# Side-chain changes in a minibinder against a Thermaceae DUF5666 protein

An aspartate set between glycines in a loop was the most distinctive residue of the site, which also took in a stretch of β-strands rich in aliphatic side chains and threonines. The target was a DUF5666 domain-containing protein from Thermaceae, and the binder a helical design of 72 residues. All structures and binding outcomes described here were computed rather than measured.

Target sequence: MKRALALLLGLALGVAAPPAYYPNGIGYAWLYSSGEEQVFSRQQEGFLVLEHRYPKRPVVADLLRYTPDQGVYLEGLIIGKTVQRYTPALQLYPAPPLTVGTRWGGKSMLGGQTVALLGEVSRIEGVNVPAGRFNAYVLRTSTVTGDGGSVVVEIYYVPGVGIVRYATPDGGTIDLVKVTVPK

Starting binder: MRRRRRSREEERREIREILEDLKKDPGSLFANDYVIVKLALEENGIDDIDDEELRELAKELRKLYKEFVKKQ

The two are predicted to dock like this:
Amino acid sequence: MKRALALLLGLALGVAAPPAYYPNGIGYAWLYSSGEEQVFSRQQEGFLVLEHRYPKRPVVADLLRYTPDQGVYLEGLIIGKTVQRYTPALQLYPAPPLTVGTRWGGKSMLGGQTVALLGEVSRIEGVNVPAGRFNAYVLRTSTVTGDGGSVVVEIYYVPGVGIVRYATPDGGTIDLVKVTVPK
Amino acid sequence: MRRRRRSREEERREIREILEDLKKDPGSLFANDYVIVKLALEENGIDDIDDEELRELAKELRKLYKEFVKKQ
């Protein structure tokens, strides 16, 4: 209703195009309660660069590839001047739309190390964060590295907005404080 | 002839500071911690850490990140 109807009304009224399902415009910025800001700052070799900025620290960035119908792929990692590529690219988000029960993932290599990601849309949950009140899809993601360790993070994702919360199974959260839309 | 610019004590302190900064911004949640630590140390001129120690630092980074997120 409000998701689909708002998009249709926005197009019918001739207002600015609604944000992409997975927002990816250069100039988007997300400020989190950790003090981190994530910014789409540029394209590099045809990939979008998502910088993870924190004061007084060298920038760490992801190289991302957005597809119209296959979702979002993690293509590489940048630290300082060094770029490392995932081979093959690792699927970060599934093809839209998000549907409870959808699963995705893949296996890759980064810097000679194996990485496996498994994701699942586990539920929809309402959350209040400093940036506002949202109904979010909860993406339960797990990453397994070459030594068999695993990390589970729940990503609270709102189509057209982005990540509004990162949560760990033991109750820690990092919440969206502000989103800056380019223009 | 190469010169070390750091004592071993100073190097350990710098490594700890780098990990403390990395834990605050996990970078990509899906990146391999080993690669993140290795590259971050190299960016700071620390390239004499063997593979076993790098793997232990990667485990420490993940622990620090979990603790940091839990305290937020």

Each variant was made from the best design up to that point, termed the parent, and compared with it.

## Helix 2 and the preceding loop

E43->K reversed the charge of a helix 2 glutamate that lay against target I79 and G80 and hydrogen-bonded to the backbone of target K81. The change seemed to hurt predicted binding and was discarded. The variant could not be placed reliably on the target, so loss of the backbone hydrogen bond remained only a possible cause.

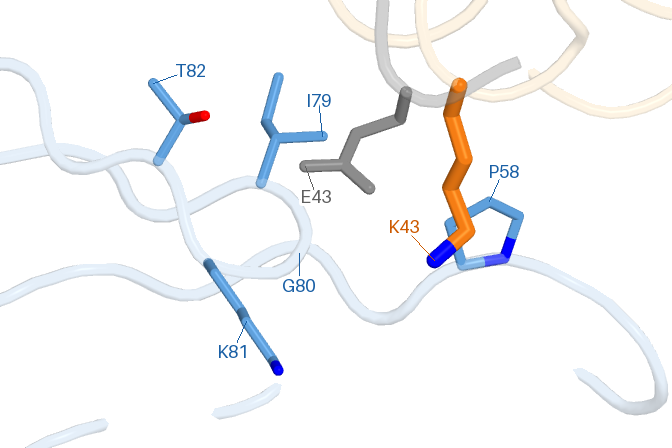
Binder change E43->K is shown with the old side chain in gray, the new one in orange and target residues, including I79, G80 and K81, in blue. Dashes in these pictures mark polar contacts in a single prediction; the discussion ignores those that don't recur across predictions.

N32->P altered the binder loop just before helix 2, where the asparagine touched target Q113. Under this change, modelled binding was far better, and the variant became the parent. The proline nestled against target L110, Q113, V115 and T145, while binder F30 gained contact with target L74. The nonpolar ring probably suited this patch better than an amide and may also have stiffened the loop.

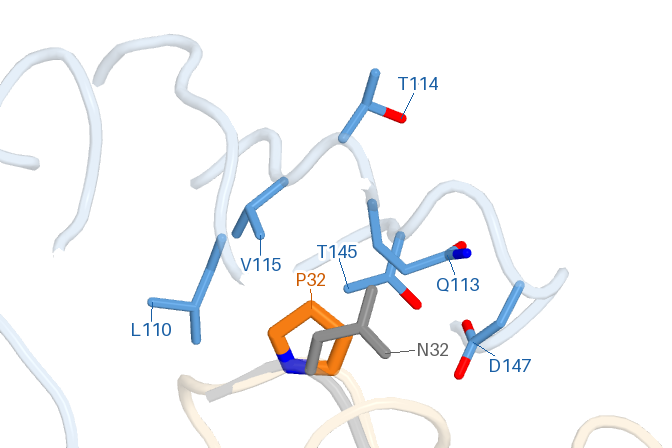
Binder change N32->P is shown with target L110, Q113, V115 and T145.

E20->D/A31->Y changed a helix 1 glutamate with no persistent target contact and a loop alanine that grazed target L77, Y86 and L110. Placed in the parent, the pair appeared highly unfavorable to predicted binding and was dropped. Binder D20 found no steady partner, whereas Y31 hydrogen-bonded to target D62 and met target L74, L77 and Y86. Binder F30 lost target L74, and binder I36 shifted from target I79 to L77, suggesting that the ring displaced its neighbors.

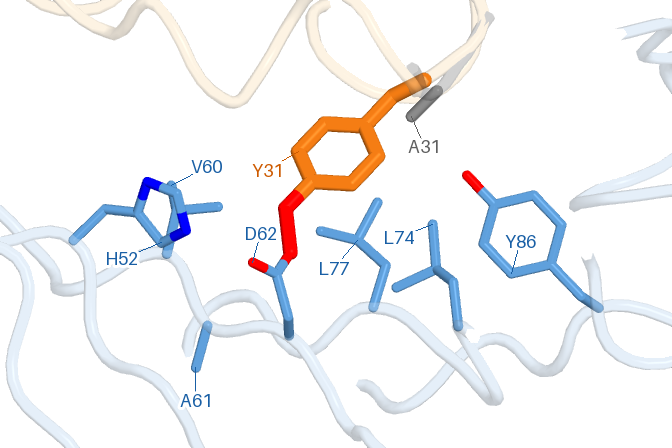
Binder change A31->Y is shown with target D62, L74, L77 and Y86.

A31->Y was also made alone, replacing the same lightly touching methyl group. This variant was predicted to bind much more loosely than the parent, so the tyrosine sufficed for a large loss. It again hydrogen-bonded to target D62, and binder F30 again lost target L74. The added bond apparently could not compensate for the extra bulk.

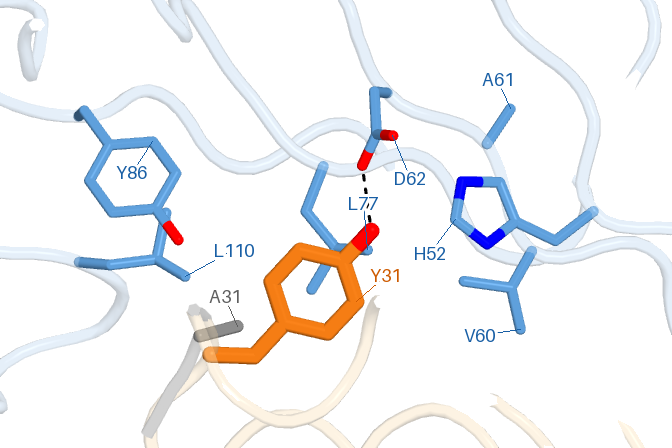
The single binder change A31->Y is shown with target D62, L77, Y86 and L110.

Y34->W enlarged a helix 2 residue that rested on target Q113 and D147 and formed a backbone hydrogen bond with the latter. Introducing it sharply decreased computed affinity, and the tyrosine was retained. No dependable bound arrangement emerged, leaving poor accommodation of the larger ring as a conjecture.

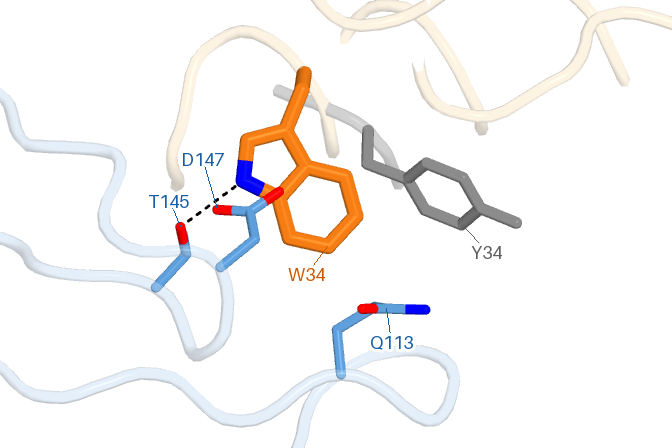
Binder change Y34->W is shown with target Q113, T145 and D147.

## The loop and its flanking helices

D25->Q/V35->T replaced a loop aspartate that hydrogen-bonded to target H52 near the like-charged target E36, and a helix 2 valine lying on target L110, G111 and Q113. The pair seemed to impair predicted binding and was not kept. Binder Q25 lay against target Y54 and V60, while binder T35 retained only target L110, hydrogen-bonding to its backbone. Either the lost histidine bond or the reduced packing at position 35 could have been responsible.

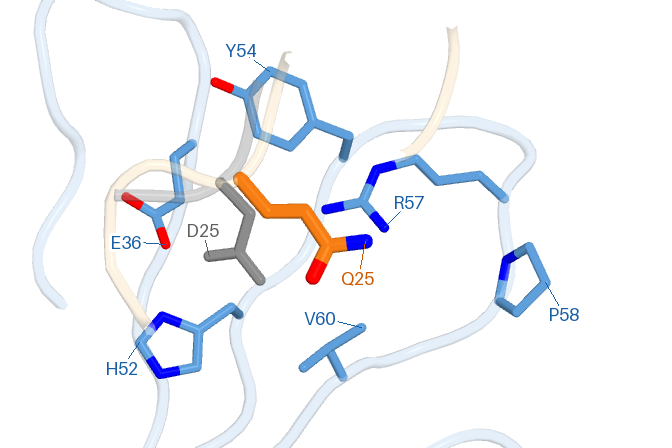
Binder change D25->Q is shown with target E36, H52, Y54 and V60.

K24->M removed the charge from a helix 1 side chain that leaned on target Y54. Modelled binding was essentially unaffected, and the parent stood. Methionine kept the tyrosine contact, suggesting that an aliphatic chain served with or without a charge. Elsewhere, gains such as a hydrogen bond from binder S28 to target E36 came with losses such as the contact of binder P32 with target V115.

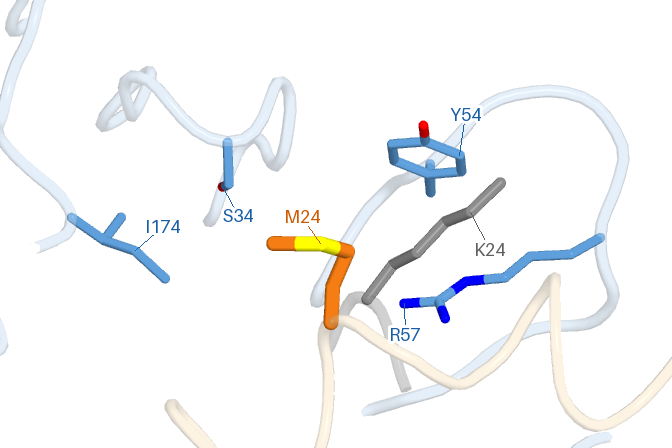
Binder change K24->M is shown with target Y54 and R57.

K24->E/A31->L altered both the lysine on target Y54 and the alanine at the edge of target L77, Y86 and L110. The combination appeared strongly unfavorable to predicted binding and was rejected. The modelled complex was too uncertain to interpret. Crowding by leucine would be consistent with the tyrosine result, but the charge reversal may also have contributed.

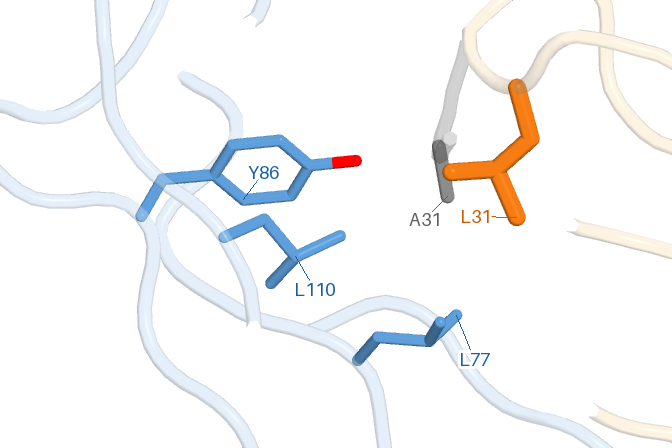
Binder change A31->L is shown with target L77, Y86 and L110.

Y34->K put a flexible cation in place of the ring that contacted target Q113 and D147. The variant was predicted to bind on par with the parent and was not adopted. The lysine formed a salt bridge with target D147, perhaps offsetting the loss of the tyrosine's contacts and of that between binder P32 and target L110. An aromatic residue thus seemed dispensable here.

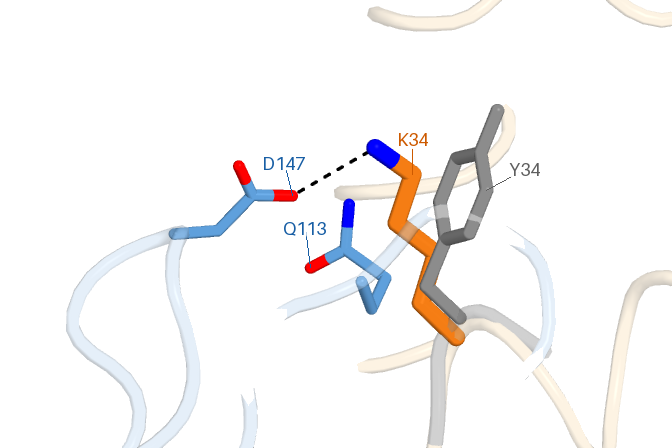
Binder change Y34->K is shown with target Q113 and D147.

A31->F placed a ring without a hydroxyl where alanine had brushed target L77, Y86 and L110. Its introduction greatly lowered computed affinity, and the alanine stayed. The phenylalanine reached target L74 and Y86, but binder F30 lost target L74 and L117. As with tyrosine, a large residue apparently gained its contacts at the expense of its neighbor.

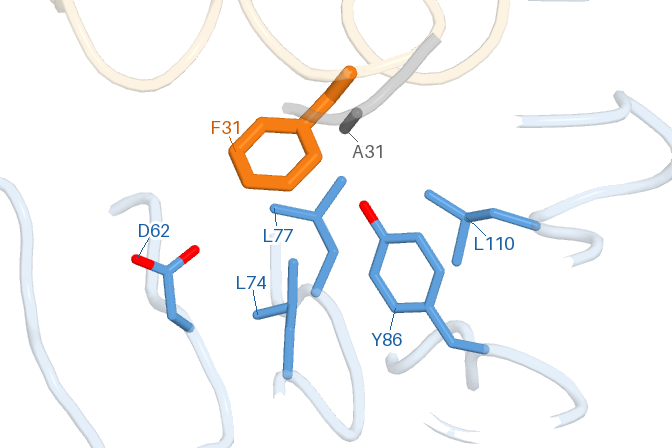
Binder change A31->F is shown with target L74, L77, Y86 and L110.

## Helix 3 and the loop region

D33->S/F68->S changed a helix 2 aspartate in marginal contact with target D147 and a helix 3 phenylalanine resting on target S34. The pair seemed to weaken predicted binding and was set aside. Binder S33 made a backbone hydrogen bond to target D147, and binder R62 formed a salt bridge with the same residue. However, binder S68 held no lasting contact and F30 lost target I155. Lost packing may have outweighed the polar gains, although neither change was tested alone.

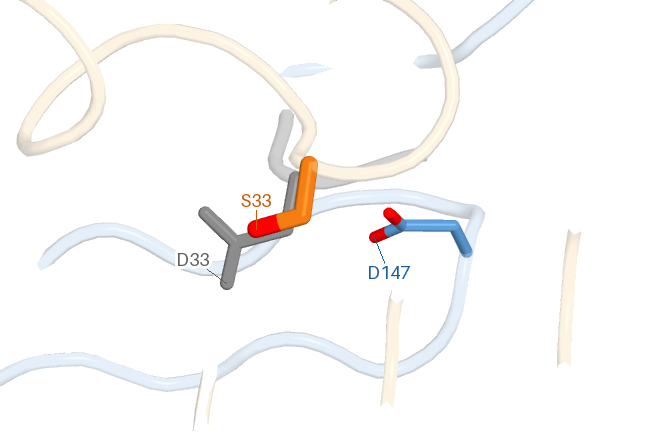
Binder change D33->S is shown with target D147.

D25->A/L29->G trimmed two loop residues: the aspartate bonded to target H52 beside target E36, and a leucine with no stable target contact in this parent. With both changes, modelled binding was better, and the variant became the parent. Binder A25 fitted against target E36, H52 and V59, and binder S28 and A31 gained backbone hydrogen bonds to target D62 and Y86, respectively. Some packing was lost, including that of binder F30 on target I155. Relief of charge repulsion and the backbone freedom of glycine may each have helped the loop settle, but their contributions could not be separated.

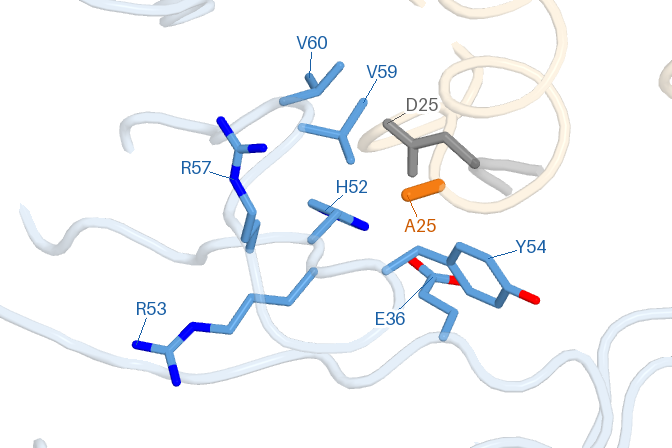
Binder change D25->A is shown with target E36, H52 and V59.

K24->M/Y65->R replaced the lysine, which now both touched and hydrogen-bonded to target Y54, and a helix 3 tyrosine that skimmed target I174. In this parent, the pair appeared favorable to predicted binding and was carried forward. Binder M24 stayed on target Y54, and R65 made only glancing contact with target I174. Binder R62 left target V151 for G149 and a salt bridge with target D147, although binder D33 also came near that like charge. The benefit may therefore have been indirect. Methionine alone had been neutral, but in a different parent, so the gain could not be assigned to arginine.

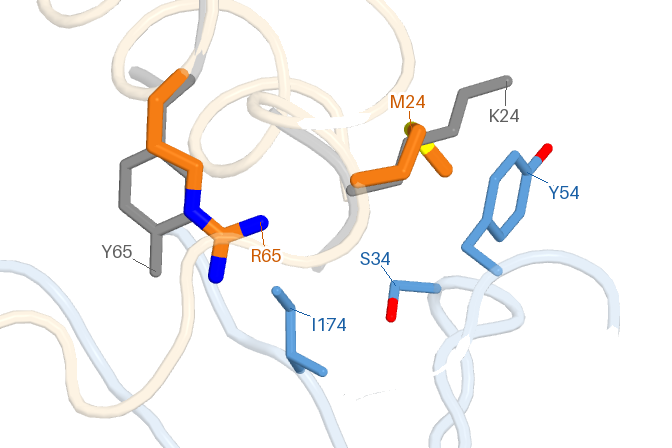
Binder changes K24->M/Y65->R are shown with target S34, Y54 and I174.

G27->L/R62->E changed a loop glycine lying just within reach of target H52, V60 and D62, and the helix 3 arginine engaged with target D147 and G149. The variant was predicted to be a far looser binder than the parent and was discarded. Binder L27 met target Y166, while binder A25 lost target H52 and binder S28 lost its bond to target D62. Binder E62 scarcely reached the target, and the salt bridge was gone. Both a displaced loop and an acid introduced near target D147 were plausible causes.

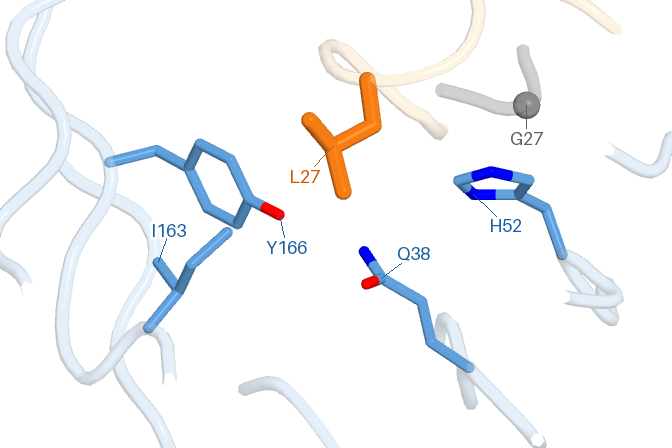
Binder change G27->L is shown with target Q38, H52, I163 and Y166, with the old binder superposed on the new pose.

L22->V/Y34->H shortened a helix 1 leucine in faint contact with target V59 and V60 and replaced the tyrosine on target Q113 and D147. Introducing the pair markedly decreased expected affinity, and the parent was retained. Binder H34 preserved the tyrosine's contacts, and V22 still grazed target V60. Binder D21 and A25 both lost target V59, and A25 also lost target E36. The end of helix 1 may have loosened, but the contacts did not establish which change was responsible.

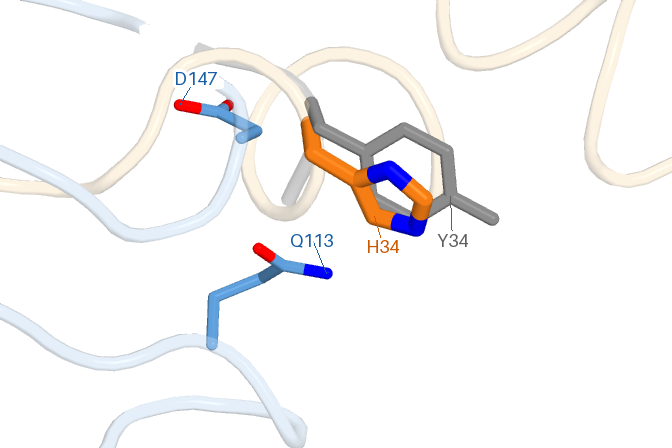
Binder change Y34->H is shown with target Q113 and D147.

## The interface as a whole

The best design carried K24->M/D25->A/L29->G/N32->P/Y65->R. It was predicted to bind far better than the starting binder, and its interface was modelled with confidence.

Final binder: MRRRRRSREEERREIREILEDLKMAPGSGFAPDYVIVKLALEENGIDDIDDEELRELAKELRKLRKEFVKKQ

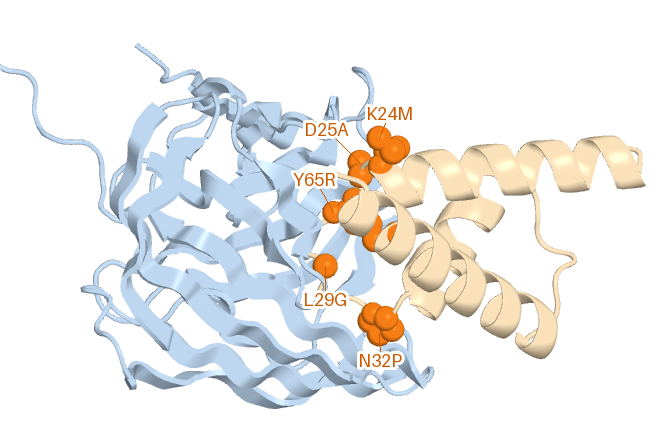
The whole final complex is shown with the target in pale blue, the binder in pale orange and the side chains that differ from the start as orange spheres.

The predictions favored a closely fitting, largely nonpolar binder loop. Its best-supported feature was proline at position 32, against target L110, Q113, V115 and T145. Binder F30, although never varied, covered target L74, L92, L117, T141 and T143, and a small residue at 31 appeared to leave it room. Alanine at 25 and glycine at 29 were favored as a pair, accompanied by backbone hydrogen bonds from the loop to target D62 and Y86.

On the binder's helices, the preferred models placed methionine or lysine at 24 against target Y54, tyrosine or lysine at 34 beside target D147, and arginine at 62 paired with that aspartate. Arginine at 65 was favored together with methionine at 24. Aliphatic residues at 35, 36 and 39 covered the surface around target L110 and I79.

The predictions argued most directly against tyrosine or phenylalanine at binder position 31, tryptophan at 34 and lysine at 43. Less certainly, because they were tested only in pairs, they also disfavored leucine at 27 or 31, glutamate at 24 or 62, threonine at 35, serine at 68, and valine at 22 with histidine at 34.